# Fitting a minibinder to the edge of an FMN-binding protein's sheet

A leucine on an exposed strand offered a binder two kinds of grip: a greasy side chain to cover and a backbone available for hydrogen bonds. It belonged to the target, a pyridoxamine 5'-phosphate oxidase-related, FMN-binding protein from Thermodesulfobacteriota.

Target sequence: MDSAQLEAYFRDTTGSGILSTASSDGRVNSALYAKPRFFEDGSVAFIMLDRLSHHYVTSNPHAAYLFLEDAEGYRGVRLHLRKLREERNTPRIEELLTESGRGYVGNKDRYLVFFAIEQVLPLVSPAQDTTS

Starting minibinder, 94 residues: DSDFFLLFLPVEDGGLDTLAALFRRAARFLRRLVREGRPSRRRRRELARLARRYARLARRARAAAGSDDPPEEKERKFERALREHRQIVRELTQ

That leucine was target L32. The binder's loop between helices 1 and 2 ran alongside it, while arginines on helix 2 reached target D70. All structures and outcomes were computed rather than measured, with each mutant judged by its predicted interface. Each was made from the current lead, the best design up to that point, and compared with it.

## 1. D13H + R28L

The D13H + R28L mutant underperformed the starting design in silico. In the binder's loop, D13 had hydrogen-bonded to the backbone of target A34, and R28 on helix 2 had formed a salt bridge with target D70, which leucine cannot do. The mutant could not be placed reliably, so neither edit could be singled out.

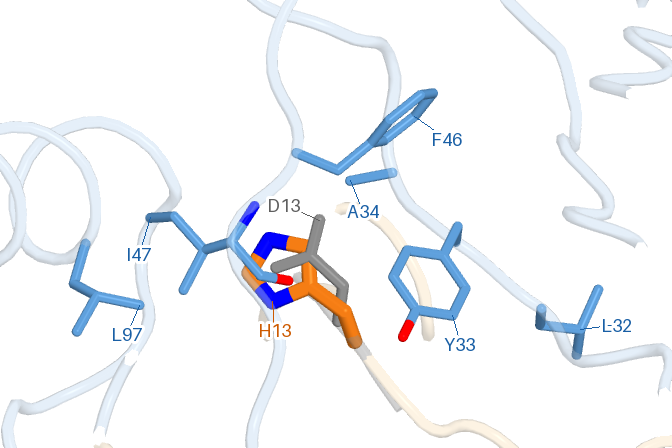
D13H near target L32, Y33 and A34, with the old side chain gray, the new one orange and target residues blue. The close-ups each come from a single predicted structure, whose polar contacts are dashed; the description keeps to bonds found in a majority of the models.

## 2. P10V + D13N

P10V + D13N made little predicted difference and was not kept. Valine lost proline's contact with target A31 but preserved the backbone bond to target L32. Asparagine, similar to aspartate in shape, retained its contacts and also bonded to the backbone of target I47. This suggested that a charge at position 13 was dispensable at this stage.

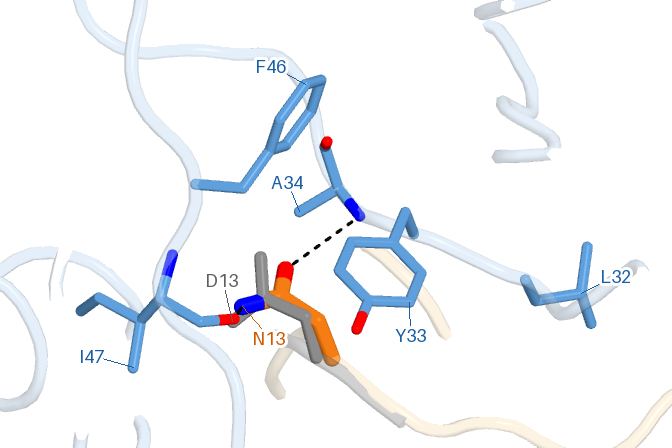
D13N beside target L32, Y33, A34 and I47.

## 3. L9G + L16F + K74I

Together, L9G + L16F + K74I were expected to hurt. Binder L9 had rested against target I18 and L32, and K74 on helix 4 against target G103, while L16 on helix 2 had no stable partner. No dependable complex emerged, but glycine plausibly left the hydrophobic patch uncovered and loosened the loop.

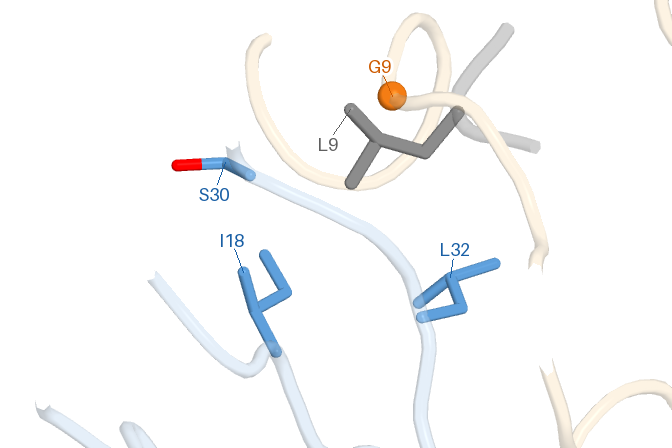
L9G beside target I18, S30 and L32.

## 4. L9F + E12L + K74Q

L9F + E12L + K74Q also underperformed in silico. The binder's loop residue E12 had hydrogen-bonded to target Y33 and S53, a task beyond a leucine side chain, and phenylalanine brought a bulkier shape to position 9. With the mutant's placement uncertain, both remained only possible causes.

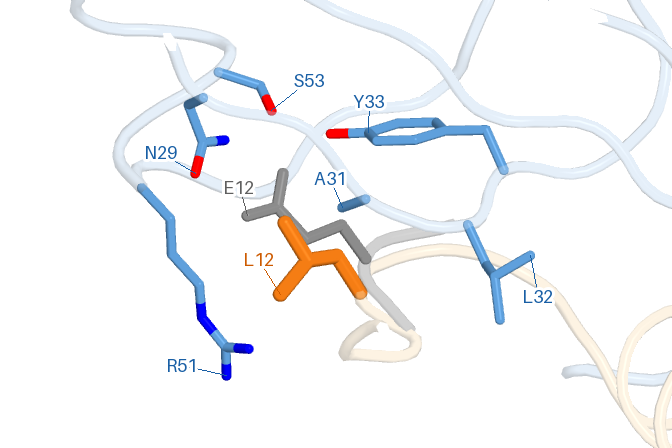
E12L among target A31, Y33, R51 and S53.

## 5. L9K + L16V + E72A

The combination L9K + L16V + E72A was expected to hurt, leaving the starting design in the lead. Again there was no trustworthy arrangement to inspect. Binder L16 and E72, on helix 4, had lacked lasting target contacts, so suspicion fell on L9K, which put a charge where leucine had met target I18 and L32.

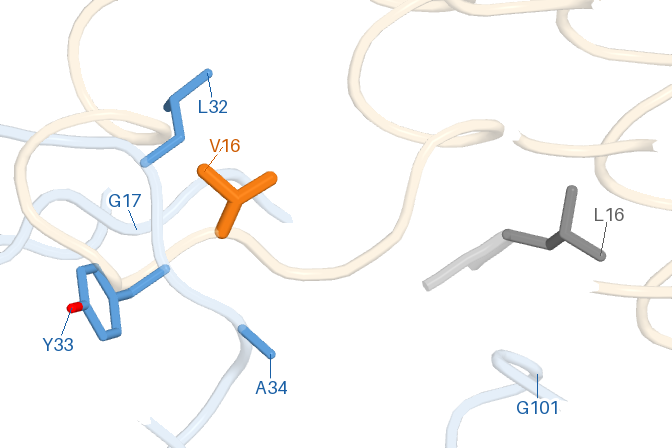
L16V, superimposed on the earlier pose, with target L32, Y33, A34 and G101.

## 6. G15D + D17E

With G15D + D17E, the binder outperformed the starting design in silico and became the current lead. Loop residue G15 had made no consistent contact, whereas aspartate formed a salt bridge with target R102. On helix 2, D17 had only grazed target S100, and the longer glutamate reached R102 too. Acids near this arginine probably helped, although the two edits were not separated.

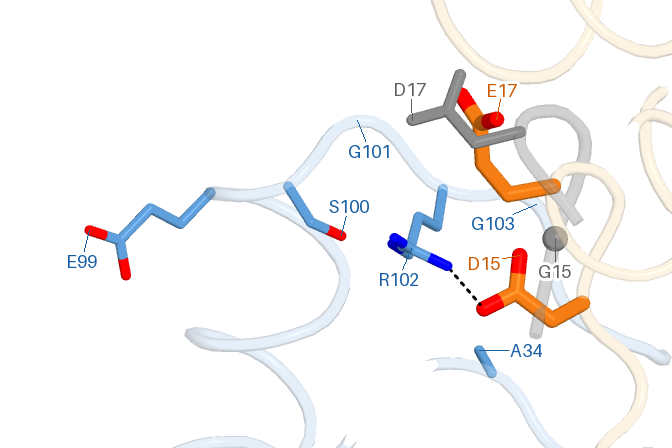
G15D + D17E near target S100, G101, R102 and G103.

## 7. R24G + E79I

R24G + E79I came out about level in silico, and the lead was unchanged. Glycine removed a salt bridge from helix 2 to target D70, and isoleucine on helix 4 lost a glancing contact with target V105. The binder shifted, gaining backbone bonds from its E12 and E13's predecessor D13 to target L32. Either the bridge mattered little or the shift compensated.

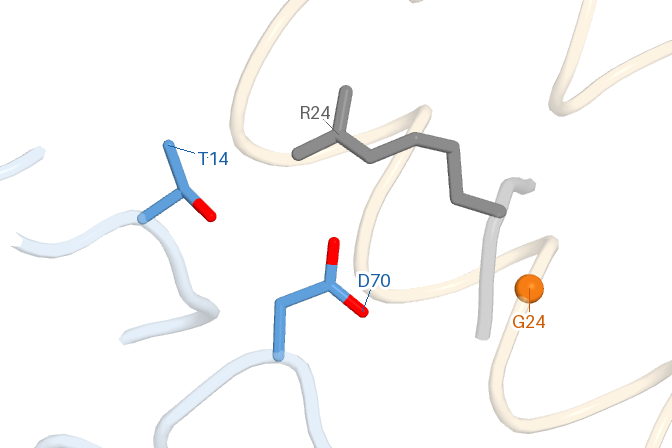
R24G near target T14 and D70.

## 8. S2P + G14S

S2P + G14S was expected to help, and both edits were carried forward. On helix 1, proline settled against the ring of target Y74, which serine had only brushed. In the loop, S14 replaced glycine's faint contacts with a backbone hydrogen bond to target R102. The binder also moved, pairing the backbone of its E12 and D13 with target L32 and A34, which may have mattered as much as either side chain.

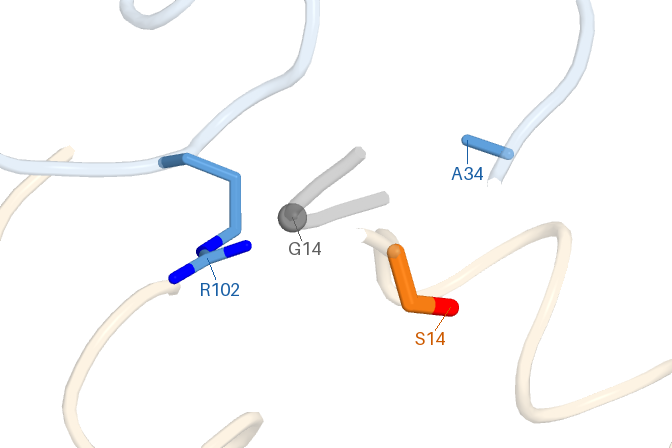
G14S near target A34 and R102, with the old binder superimposed on the new pose.

## 9. S14P + A21F

The S14P + A21F mutant underperformed badly in silico. Proline exchanged the bond to target R102 for contacts with target L49 and V105. On helix 2, A21 had lain against target G15 and D70, and phenylalanine reached target S16 and L68 as well. Backbone bonds to target L32 and A34 disappeared, however, suggesting that added bulk or stiffness had pulled the loop out of alignment.

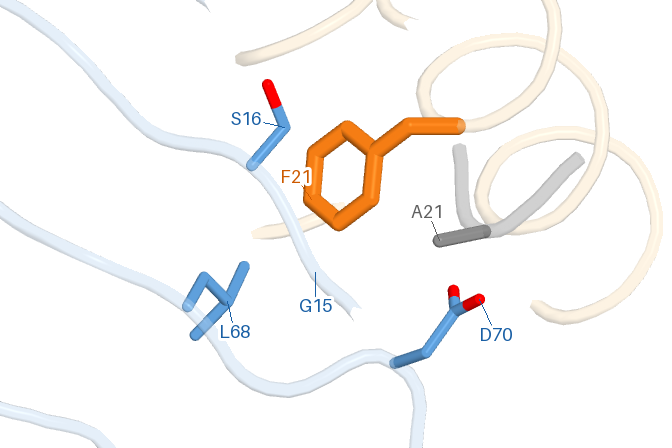
A21F against target G15, S16, L68 and D70.

## 10. E17L + A21S

E17L + A21S was expected to hurt severely. In the current lead, binder E17 touched target T14 and formed a salt bridge with target K35. Leucine removed that charge, while serine brought a hydroxyl to alanine's close contact with target G15. Either could have been costly, but the mutant had no reliable placement to show which.

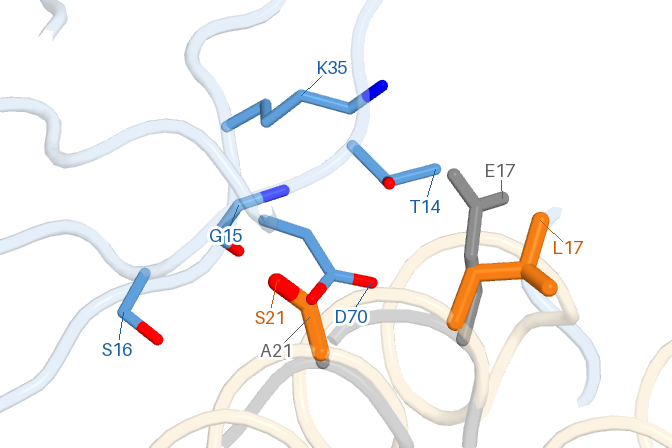
E17L + A21S, superimposed on the earlier pose, near target T14, G15, K35 and D70.

## 11. P10S + S14W

By a wide margin, P10S + S14W underperformed in silico. Serine kept the backbone bond to target L32 but lost target A31, and tryptophan merely skimmed target R102, where S14 had made a hydrogen bond. Valine had lost A31 in mutant 2 without evident harm, so any penalty from serine more likely reflected its polarity or flexibility.

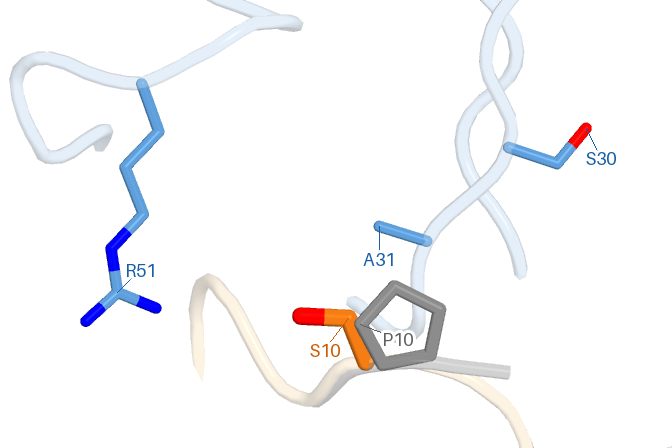
P10S beside target S30, A31 and R51.

## 12. F8N + D13E + G66A

F8N + D13E + G66A far outperformed the current lead in silico and replaced it. One methylene longer than aspartate, E13 retained the backbone bonds and an existing salt bridge to target R37 while adding contact with target I47. Binder T18 also met target A34. Positions 8 and 66, on helices 1 and 3, had no lasting target contact before or after, making D13E the likeliest contributor, though it was not tested alone.

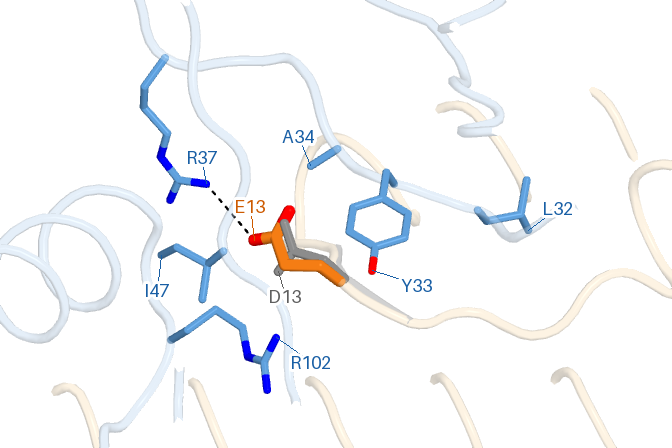
D13E among target Y33, A34, R37 and I47.

## 13. P10S + E13D + T18V

P10S + E13D + T18V was expected to hurt greatly. The shortened acid lost target R37 and I47 and paired with target R102 instead. Serine again gave up target A31, whereas valine on helix 2 preserved threonine's contact with target A34. The two loop edits therefore seemed the stronger suspects.

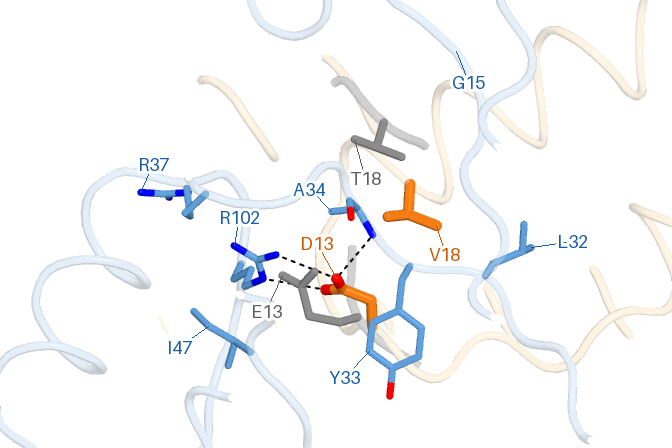
E13D + T18V near target A34, R37, I47 and R102.

## 14. E12L + E13D

The binder carrying E12L + E13D underperformed heavily in silico. Leucine still lay against target A31 and Y33 but lost the hydrogen bonds to target Y33 and S53. Aspartate lost the bridge to target R37 and the backbone bond to target L32, although it still touched target I47. Packing alone apparently could not replace these polar links.

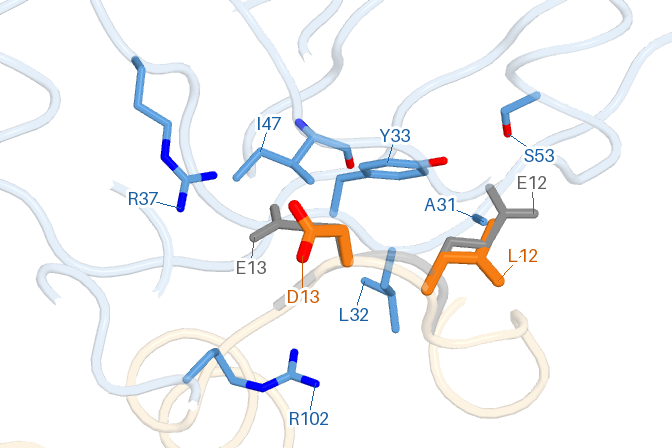
E12L + E13D among target L32, Y33, R37, I47 and S53.

## 15. L6Y + E13K

L6Y + E13K was expected to hurt substantially. Binder L6 on helix 1 had nestled among target I18, L32 and L68, where tyrosine may have been too large. Lysine reversed the charge that had complemented target R37. Crowding and repulsion remained conjectures, because the complex could not be modelled with confidence.

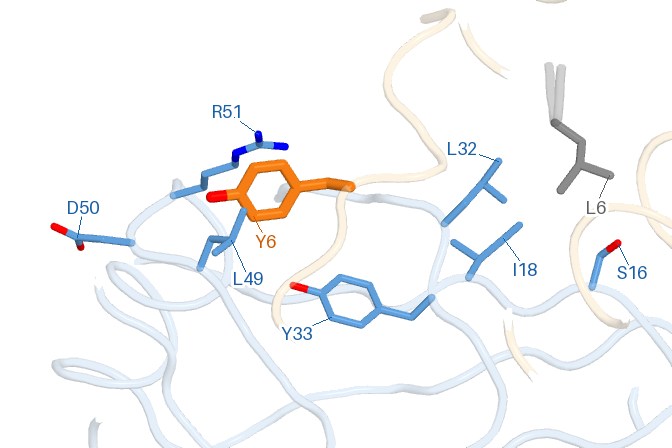
L6Y, superimposed on the earlier pose, near target S16, I18 and L32.

## 16. D3W + P10S

In silico, D3W + P10S underperformed sharply. On helix 1, D3 had hydrogen-bonded to target Y74. Tryptophan lay against target L68 instead, and binder P2 lost its hold on Y74 as well. Serine once more lost target A31. Every mutant containing P10S fared much worse, but each carried another plausible cause.

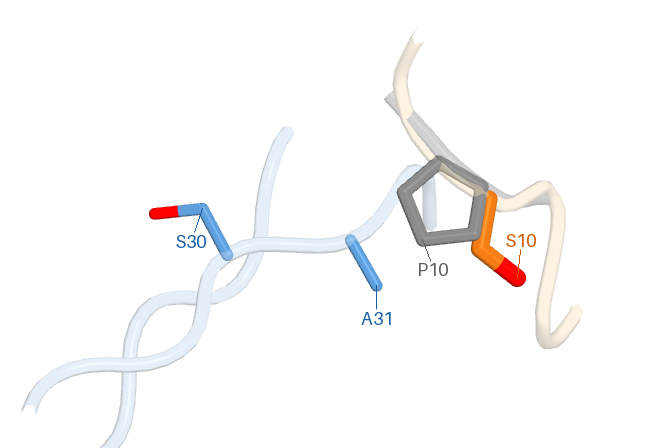
P10S next to target S30 and A31.

## 17. A21I + L22V + E79D

A21I + L22V + E79D was expected to hurt a great deal. On helix 2, isoleucine added target T14 to alanine's contacts, and valine, like leucine, touched target L32. Aspartate lost a marginal contact with target R102. Farther away, binder D3 parted from target Y74 and binder L6 from target L32, hinting that repacking helix 2 had disturbed helix 1.

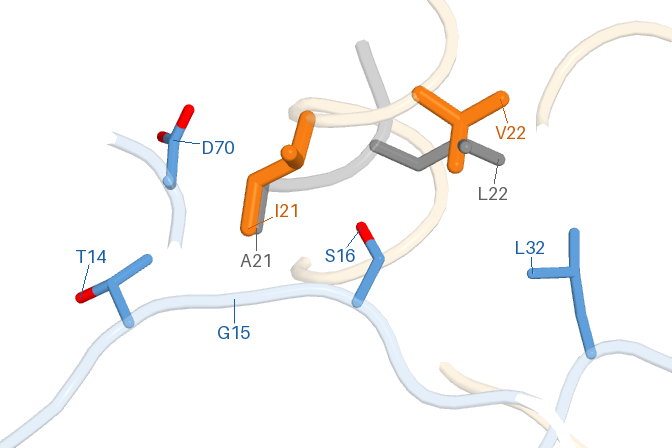
A21I + L22V near target T14, G15, L32 and D70.

## The resulting design

Mutant 12 was the best overall and far outperformed the starting design in silico, with a confidently predicted interface. It carried S2P + F8N + D13E + G14S + G15D + D17E + G66A.

Final sequence: DPDFFLLNLPVEESDLETLAALFRRAARFLRRLVREGRPSRRRRRELARLARRYARLARRARAAAASDDPPEEKERKFERALREHRQIVRELTQ

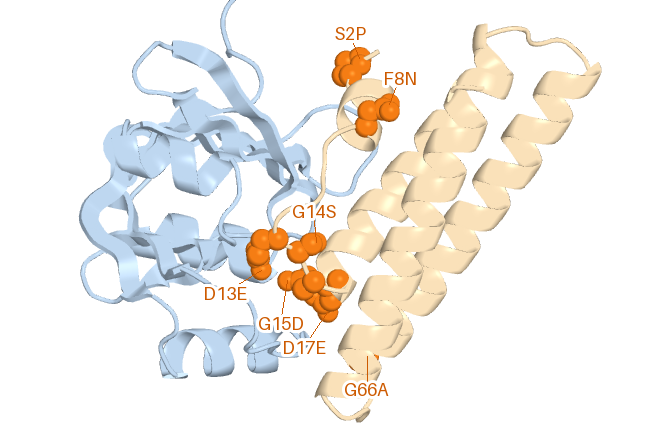
The whole final complex, with the target pale blue, the binder pale orange and side chains that differ from the start as orange spheres.

## What the target wanted

The predictions favored a binder loop paired, backbone to backbone, with target L32 and A34. Glutamate suited binder position 12, where it hydrogen-bonded to target Y33 and S53, and position 13, where it spanned target R37 and I47. Binder L6, L9, V11 and L22 supplied an aliphatic cover for target L32.

Around this core, the favored binder set P2 and D3 against target Y74, S14 and D15 beside target R102, and a small alanine at position 21 against target G15. It kept proline at position 10, although valine seemed tolerated. Its arginines faced target D70, but R24 appeared expendable.

The predictions disfavored mutants with glycine, lysine or phenylalanine at binder position 9, serine at 10, leucine at 12, histidine or lysine at 13, proline or tryptophan at 14, or bulky residues at 3, 6 or 21. Because edits always came in groups, these preferences remained inferences. Taken together, they favored preserving the loop's alignment and polar partners over simply adding contact.